# Side-chain substitutions in a minibinder against GTP pyrophosphokinase Rsh

A helical methionine, covered by aromatic rings of the starting binder, stood out at the binding site on the bacterial GTP pyrophosphokinase Rsh. The binder, 63 residues long, laid two helices across this surface.

Target sequence, possibly a single domain: MWSRDLYAKTLMFAAERHKDQKMKDKNVSYIVHLSLVAMELINLFATVKGFDEDYAIQTALLHDVIEDTDAQYSEVEKHFGGKIADGVLALTKDYSLPKEAQMKDSVARILKQPREISLVKMSDRISNLNPPPVSWDKEKIKNYYEETIFIYDSLHRADETMAQRLREKTESYKRFL

Starting binder: SEEKLAELYEEFNEALDNMFEVQYEAMARGGYSDEDLEKLYEYFEKAFELYKQIKEEEEKLAQ

Co-folded model of the target and the binder:
């Protein structure tokens, strides 16, 4: 059973680091997106057992803090421990790589982490498969769809229920192509 | 005071429960509307402000 206290602590930490960031093409804080990613996991854990639920949920709330803010690995480790910090780092793209290699590299690092990190990545993608940002053209929507297929192919073995949800969202997303 | 702290936690948990309710209902509908996102942001802002007050009160009580 996941902890509301750990959720609250983690949400507020993430909120402070993301305070000036908005969701793409929306007038709401990025923290709303992070809460949606965490809710995918919370909903999954209502019926699927056997995962470290706090680990997955806290990592989901923090998953962009290194990528999108000035927070570093050491700050995440200090507040949340090495296991969570390692998961967040695996979810963080390596911008020193060519852009076309960044997701492949991140997915490879995710697969070396406990399976909860694969759940976090799938949950993040599920949350982003709502109607695309109004600023995206058809090529960007198509590339996003293809990237989603790559994520599914790579990570679906982590959990059948989460994989099925991602598959359904991916199929529905075709309507925007 | 401990009584004030308890009242702040009650309000904070209520704001979180409202956030969760919006999210559960949106998931049941199959997606999030702009109205859903705005409601989530409003409840989050309330929760965030209450959380700051909770931490201030905890610091006072620890002195």
């Amino acid at each position: 059973m996941w902890s509301r206290d750990l959720y609250a602590k983690t949400l507020m930490f993430a909120a402070e680091r993301h305070k000036d960031q908005k969701m793409k093409d929306k007038n709401v804080s990025y923290i709303v997106h992070l809460s949606l990613v965490a809710m995918e996991l919370i909903n999954l854990f209502a019926t699927v057992k056997g995962f470290d639920e706090d680990y997955a949920i806290q990592t989901a709330l923090l998953h962009d803090v290194i990528e999108d803010t000035d927070a570093q690995y050491s700050e995440v480790e200090k507040h949340f421990g090495g296991k969570i910090a390692d998961g967040v780092l695996a979810l963080t793209k390596d911008y020193s790589l060519p852009k076309e290699a960044q997701m492949k590299d991140s997915v490879a690092r995710i697969l070396k982490q406990p399976r909860e990190i694969s759940l976090v990545k799938m949950s993040d993608r599920i949350s982003n498969l709502n109607p695309p940002p109004v600023s995206w053209d058809k090529e960007k929507i198509k590339n996003y769809y293809e990237e989603t297929i790559f994520i599914y192919d790579s990570l679906h073995r982590a959990d059948e229920t989460m994989a099925q949800r991602l598959r359904e969202k991916t199929e529905s997303y075709k309507r925007f192509l | 005071s401990e009584e004030k702290l308890a009242e702040l936690y009650e309000e904070f948990n209520e704001a979180l429960d409202n956030m969760f309710e919006v999210q559960y209902e949106a998931m049941a509908r199959g997606g999030y509307s702009d109205e859903d996102l705005e409601k989530l942001y409003e409840y989050f802002e309330k929760a965030f402000e209450l959380y700051k007050q909770i931490k201030e009160e905890e610091e006072k009580l620890a002195q």

All structures were modelled rather than measured, and every effect on binding is a prediction drawn from them. Each step modified the best design so far, called the current lead. Target residues are labelled as such, and all others belong to the binder.

## Step 1: Gln23Arg, Tyr41Ile, Phe44Leu, Phe48Val

With Gln23Arg, Tyr41Ile, Phe44Leu and Phe48Val, the binder was predicted to rank far below the starting design. It could not be placed reliably, so its contacts were unknown. The replaced rings had covered target Leu11, Met12, Ala15, Val28, Ile31 and Val32, and smaller side chains may have left this nonpolar surface underfilled.

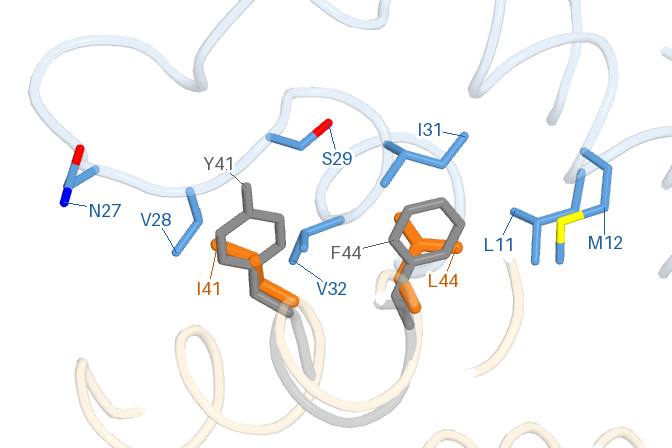
Phe44Leu and Tyr41Ile laid onto the earlier pose, with old side chains gray, new ones orange and target residues, including Leu11, Met12 and Val32, blue. Here and below, any dashes link polar atoms that lie close in one sampled model; the description keeps to bonds found in a majority of the models.

## Step 2: Gln23Ala, Tyr24Leu, Asp34Lys, Tyr41Trp

Once Gln23Ala, Tyr24Leu, Asp34Lys and Tyr41Trp were made, the design was expected to bind far worse. Leu24 reached target Asn43 and Trp41 reached target Ile31, but Ala23 lost target Leu36 and the binder shifted. The charge reversal at position 34 also removed a salt bridge to target Lys26. No single cause could be isolated.

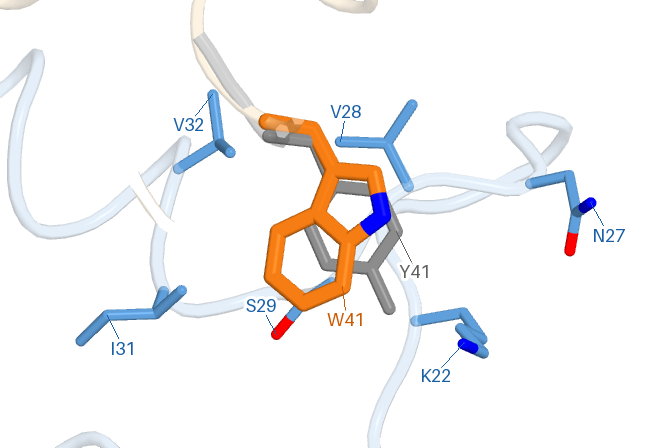
Tyr41Trp beside target Val28, Ser29, Ile31 and Val32.

## Step 3: Asp17Glu, Tyr24Val

For Asp17Glu and Tyr24Val, the computed consequence was much poorer binding. Glu17 kept the salt bridge to target Arg4, although Asn13 lost a hydrogen bond there, and Val24 only grazed target Met39. These modest changes did not explain so large a loss; valine's low helix propensity may have contributed.

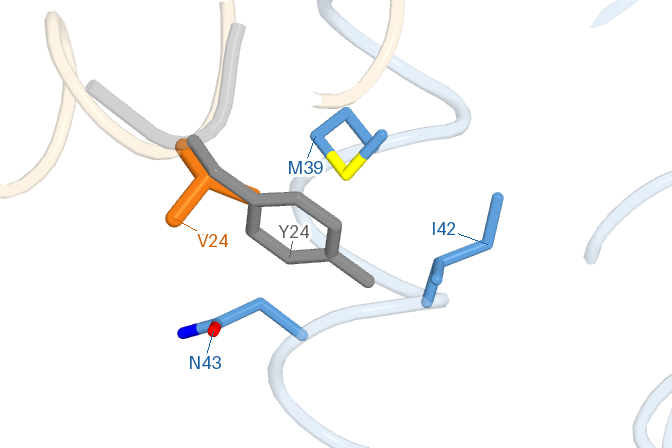
Tyr24Val beside target Met39, Ile42 and Asn43.

## Step 4: Phe20Val, Phe48Gln

Phe20Val and Phe48Gln left the modelled hold on the target looser. Val20 retained target Met39 but no longer reached target Trp2 and Tyr7, while Gln48 kept target Met12 and lost target Ala15. Reduced nonpolar packing at either position was a plausible cause.

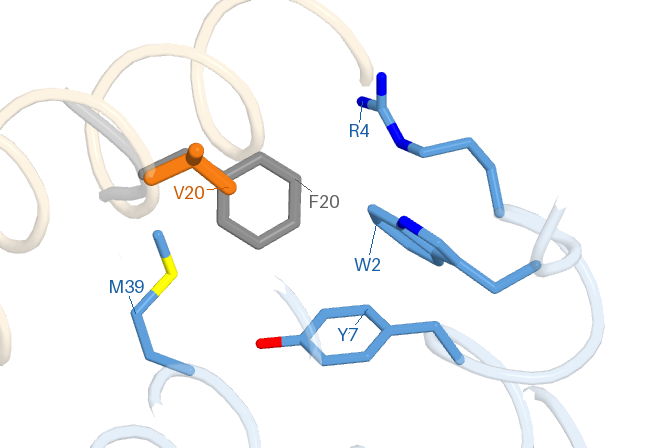
Phe20Val beside target Trp2, Tyr7 and Met39.

## Step 5: Gln23His, Tyr51His

Gln23His with Tyr51His was predicted to strengthen binding, and the variant became the current lead. His23 preserved the packing on target Leu36 and Met39 and added a hydrogen bond to target Ser35. A compact polar ring seemed suited to a hydroxyl bordered by nonpolar residues. His51 touched target Met12 as the tyrosine had, and its share of the gain was unresolved.

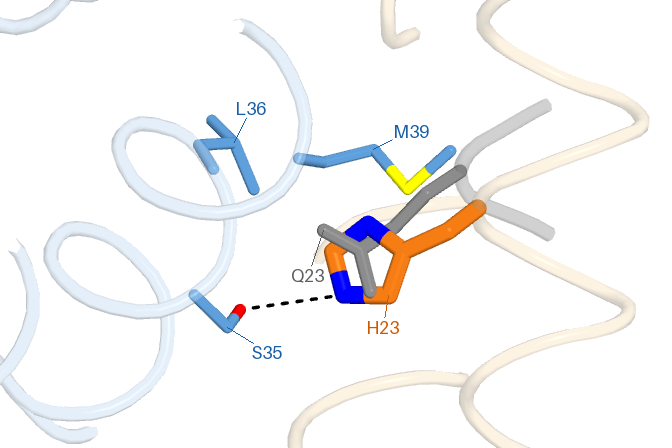
Gln23His beside target Ser35, Leu36 and Met39.

## Step 6: Met27Trp, Phe48Met

With Met27Trp and Phe48Met, the binder was predicted to rank alongside the current lead, which was retained. Trp27 added target Arg165 to existing contacts with target Met39, Glu40 and Asn43. Met48 stayed on target Ala15 and exchanged target Glu16 for Met12, suggesting that a flexible nonpolar chain could replace the ring.

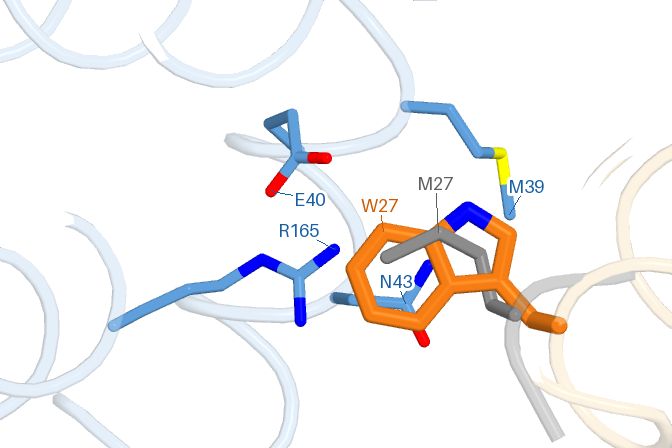
Met27Trp beside target Met39, Glu40, Asn43 and Arg165.

## Step 7: Phe12Tyr, Tyr24Phe, Glu38Ile, Phe48Tyr

After Phe12Tyr, Tyr24Phe, Glu38Ile and Phe48Tyr, the design was expected to bind about equally well, and none was kept. Tyr48 hydrogen-bonded to target Glu16, whereas Tyr12 lost target Ala8. Phe24 still met target Met39, and position 38 remained peripheral. The aromatic exchanges probably preserved most of the packing.

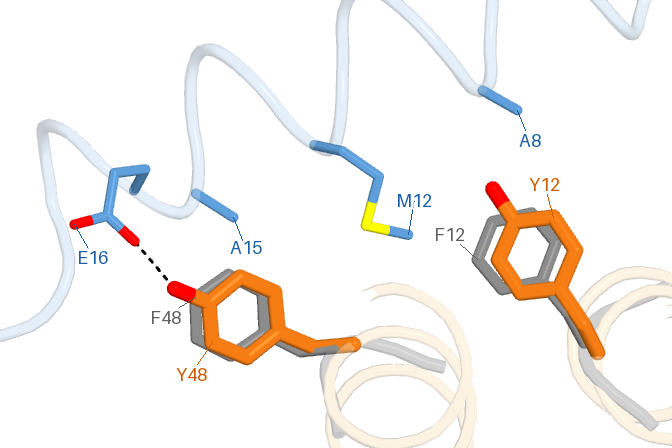
Phe48Tyr and Phe12Tyr beside target Ala8, Met12, Ala15 and Glu16.

## Step 8: Phe12Leu, Leu16Phe

The predicted result of Phe12Leu and Leu16Phe was much weaker binding. Leu12 lost the ring's contacts with target Ala8 and Met12. Phe16 left target Arg4 for target Tyr7, Ala8, Leu11 and Met12, but this broader contact apparently could not compensate.

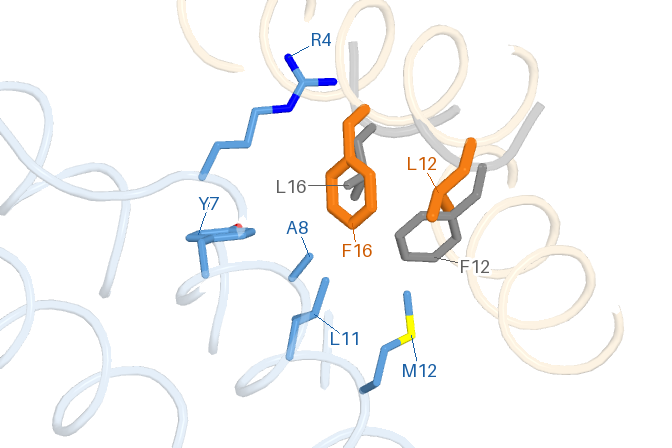
Leu16Phe and Phe12Leu beside target Arg4, Tyr7, Ala8 and Met12.

## Step 9: His23Asn, Tyr24Ile, Tyr41Leu, His51Tyr

His23Asn, Tyr24Ile, Tyr41Leu and His51Tyr left the computed hold far looser. Asn23 lost target Ser35 and Leu36, and Leu41 could not maintain the tyrosine's hydrogen bond to target Lys22. Ile24 and Tyr51 kept their partners. The shorter side chain at 23 was one likely contributor.

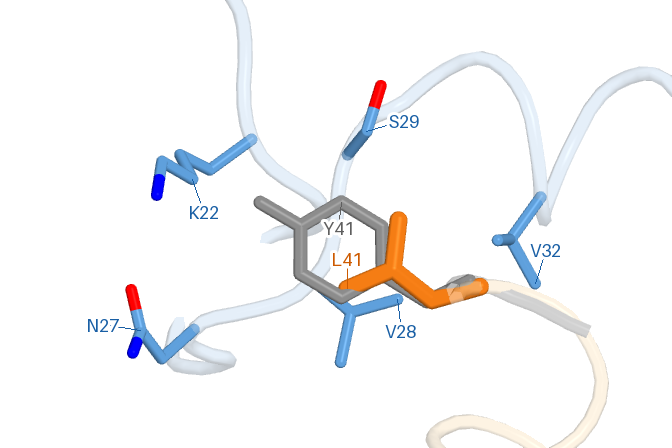
Tyr41Leu beside target Lys22, Val28, Ser29 and Val32.

## Step 10: Leu16Phe, Tyr24Asn, Met27Asn, Phe44Trp

Leu16Phe, Tyr24Asn, Met27Asn and Phe44Trp were predicted to weaken binding. Asn24, Asn27 and Trp44 formed hydrogen bonds to target Asn43, Arg165 and Ser35, respectively, and Phe16 reached target Trp2 and Tyr7. However, both asparagines gave up packing on target Met39, and Trp44 left target Ile31. The new bonds may not have repaid the cost of taking polar groups out of water.

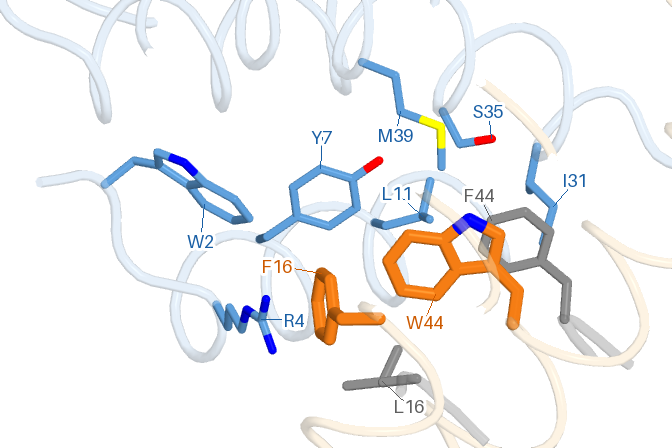
Phe44Trp and Leu16Phe beside target Trp2, Tyr7, Ile31 and Ser35.

## Step 11: Phe12Tyr, Phe44Tyr, Phe48Ile, His51Phe

With Phe12Tyr, Phe44Tyr, Phe48Ile and His51Phe, the binder's predicted rank fell below the current lead. Tyr12 only brushed target Ala8 and Met12, while Tyr44 added target Leu11 and Ala15. Ile48 and Phe51 both lay against target Met12. These mixed changes offered no clear explanation.

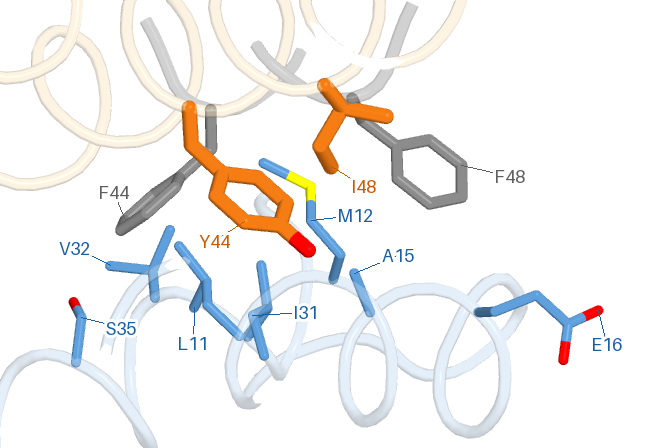
Phe44Tyr and Phe48Ile beside target Leu11, Met12, Ala15 and Ile31.

## Step 12: Leu16Val, Tyr32Val

Once Leu16Val and Tyr32Val were made, the design was expected to bind far worse. Val16 scarcely reached target Arg4. Val32, in the loop, still touched target Leu36, but His23 and Leu37 both lost that residue. The short, branched side chains may therefore have disturbed packing beyond their own positions.

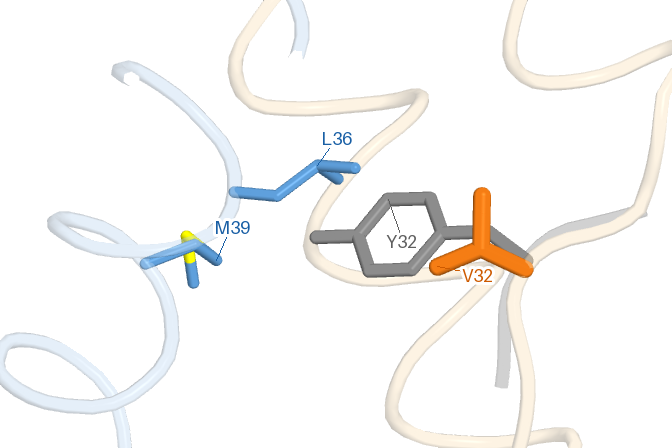
Tyr32Val beside target Leu36 and Met39.

## Step 13: Glu11Gln, Leu16Met, Tyr24Arg, Leu40Ile

Under Glu11Gln, Leu16Met, Tyr24Arg and Leu40Ile, predicted binding held roughly steady, and the current lead stood. Met16 moved from target Arg4 to target Tyr7 and Ala8, Ile40 retained target Val32, and position 11 stayed outside the interface. Arg24 hardly met target Met39, suggesting that the tyrosine's packing was dispensable.

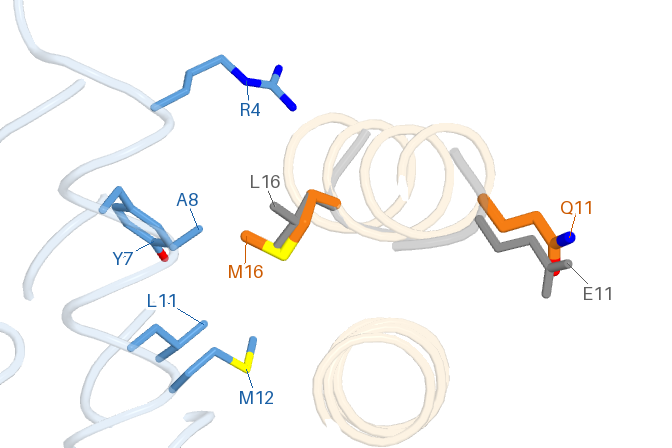
Leu16Met and Glu11Gln with target Arg4, Tyr7 and Ala8.

## Step 14: Asn13Asp, Met19Phe, Met27Arg, Tyr41Asn

Asn13Asp, Met19Phe, Met27Arg and Tyr41Asn left the modelled hold tighter, and all four entered the current lead. Arg27 packed against target Met39 and Asn43 as methionine had, and formed a salt bridge with target Glu40 despite the like charge of target Arg165 nearby. Phe19 met target Tyr7 and Ser35, where Met19 had only skimmed target Leu11. Asn41 traded the hydrogen bond to target Lys22 for one to the backbone of target Ser29, and Asp13 kept the backbone hydrogen bond to target Arg4.

Elsewhere, target Glu16 gained a hydrogen bond from His51 and a salt bridge from Lys55. Better charge pairing and fuller packing probably both helped, although no substitution was tested alone.

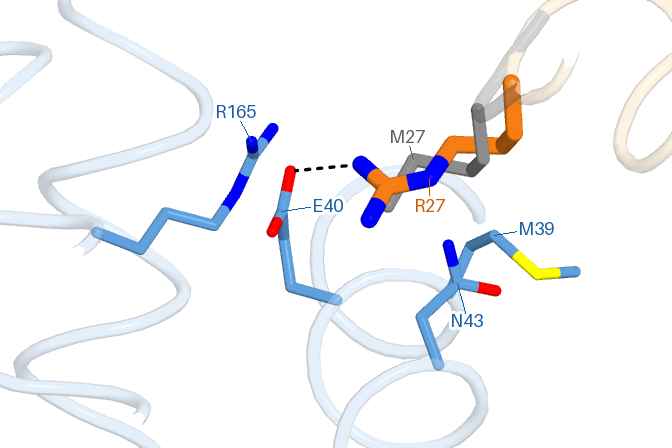
Met27Arg beside target Met39, Glu40, Asn43 and Arg165.

## Step 15: Asp17Tyr, Phe19Met, Tyr24Leu, Glu38Phe

Asp17Tyr, Phe19Met, Tyr24Leu and Glu38Phe were predicted to leave binding about unchanged and were not adopted. Tyr17 lost the salt bridge to target Arg4, and Met19 lost target Tyr7. Leu24 kept target Met39, while Phe38 remained marginal. The contacts did not reveal why these losses were tolerated.

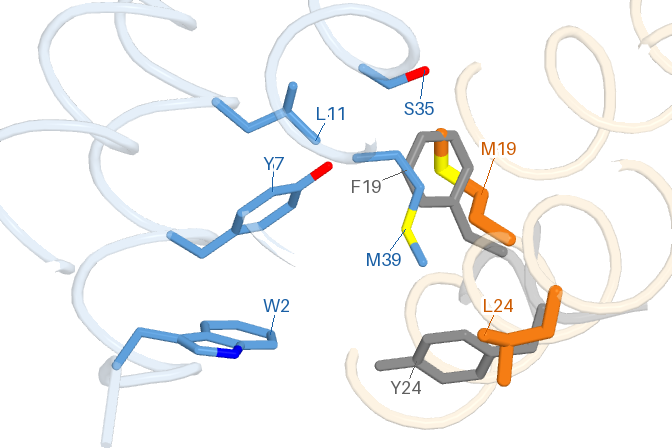
Phe19Met and Tyr24Leu with target Tyr7, Ser35 and Met39.

## Step 16: Phe19Met, His23Tyr

With Phe19Met and His23Tyr, the binder was predicted to rank below the current lead. Met19 made no lasting contact, and Tyr23 reproduced the histidine's interactions with target Ser35, Leu36 and Met39. However, Arg27 lost target Met39 and Phe44 lost target Met12. Because Met19 had been tolerated in step 15, the bulkier ring at 23 was the likelier cause.

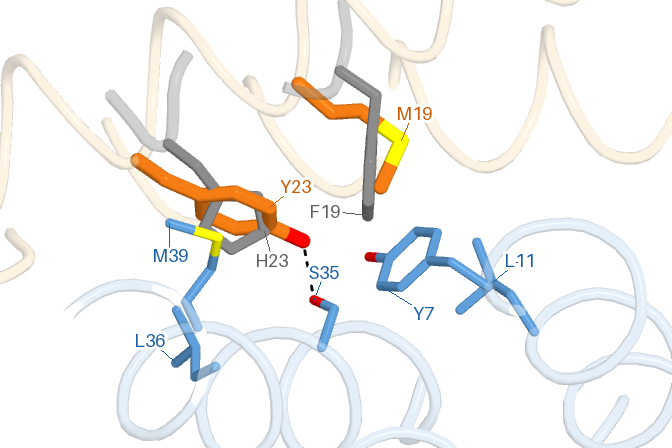
His23Tyr and Phe19Met with target Tyr7, Ser35, Leu36 and Met39.

## Step 17: Tyr24Arg, Tyr32His

After Tyr24Arg and Tyr32His, the design was expected to bind about as well, and neither was kept. Arg24 left target Met39, again implying that this contact mattered little. His32 stayed against target Leu36, so a smaller ring appeared sufficient in the loop.

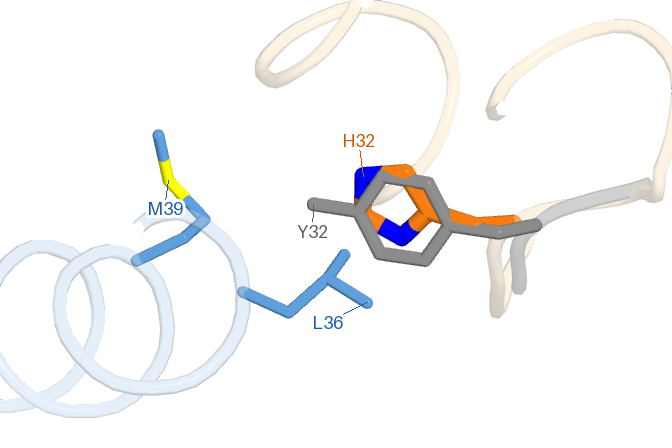
Tyr32His beside target Leu36 and Met39.

## Step 18: Asp17Gln, Asp34Tyr

For Asp17Gln and Asp34Tyr, computed binding held about level, leaving the current lead in place. Salt bridges to target Arg4 and Lys26 gave way to a hydrogen bond from Gln17 and packing from Tyr34, respectively. Neither negative charge seemed essential.

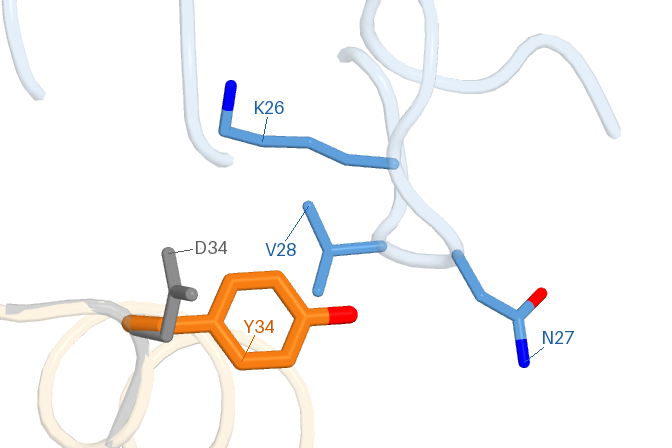
Asp34Tyr beside target Lys26, Asn27 and Val28.

## Step 19: Arg27Met, Arg29Lys

Arg27Met and Arg29Lys left the predicted hold much as it was and were not carried forward. Met27 kept target Met39 and Asn43, losing both the salt bridge to target Glu40 and the like-charge approach to target Arg165. Those effects may have cancelled. Since position 29 made no stable contact, Arg27 alone probably did not account for the gain in step 14.

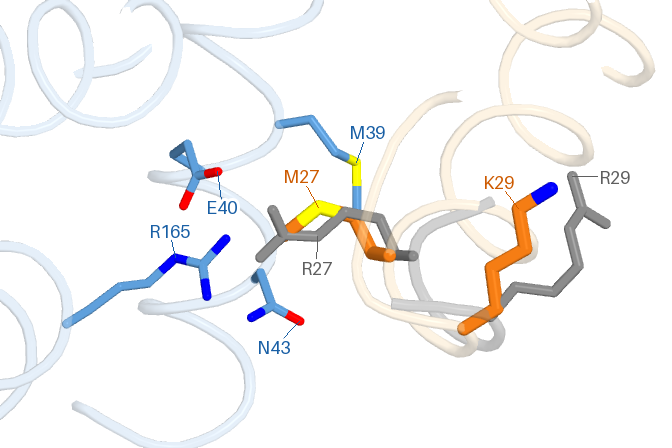
Arg27Met and Arg29Lys with target Met39, Glu40, Asn43 and Arg165.

## The final design

The step 14 design was the best overall and was predicted to bind far better than the start. It carried Asn13Asp, Met19Phe, Gln23His, Met27Arg, Tyr41Asn and Tyr51His.

Final binder: SEEKLAELYEEFDEALDNFFEVHYEARARGGYSDEDLEKLNEYFEKAFELHKQIKEEEEKLAQ

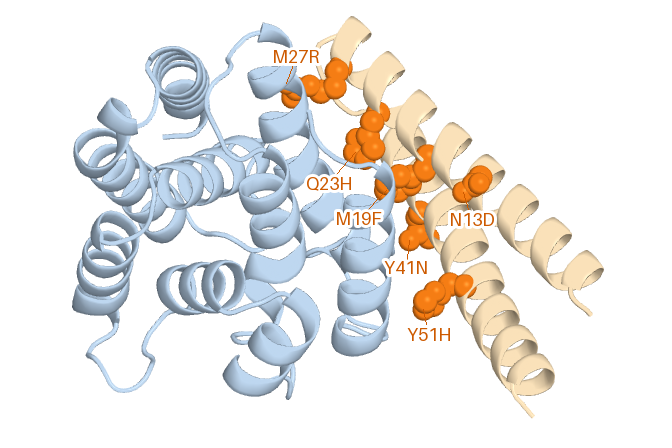
The final complex, with the target pale blue, the binder pale orange and side chains that differ from the start as orange spheres.

## What the target wants from a binder

Because substitutions came in groups, preferences at single positions remained inferences. The predictions favored an aromatic core: Phe12 on target Ala8 and Met12, Phe20 on target Trp2 and Tyr7, and Phe44 on target Met12, Ala15 and Ile31. They also favored histidine at 23, bonded to target Ser35, and a ring at 32 against target Leu36. Position 27 suited a long side chain reaching target Met39 and Asn43, and position 48 accepted phenylalanine, tyrosine or methionine. Polar contacts from Asn41 to target Ser29, and from His51 and Lys55 to target Glu16, accompanied the best result.

Positions 17, 24 and 38 tolerated varied chemistry, and the salt bridges from 17, 27 and 34 appeared replaceable. The predictions disfavored designs that shrank the core rings, replaced His23, or placed β-branched residues at 16, 20, 24, 32 or 48.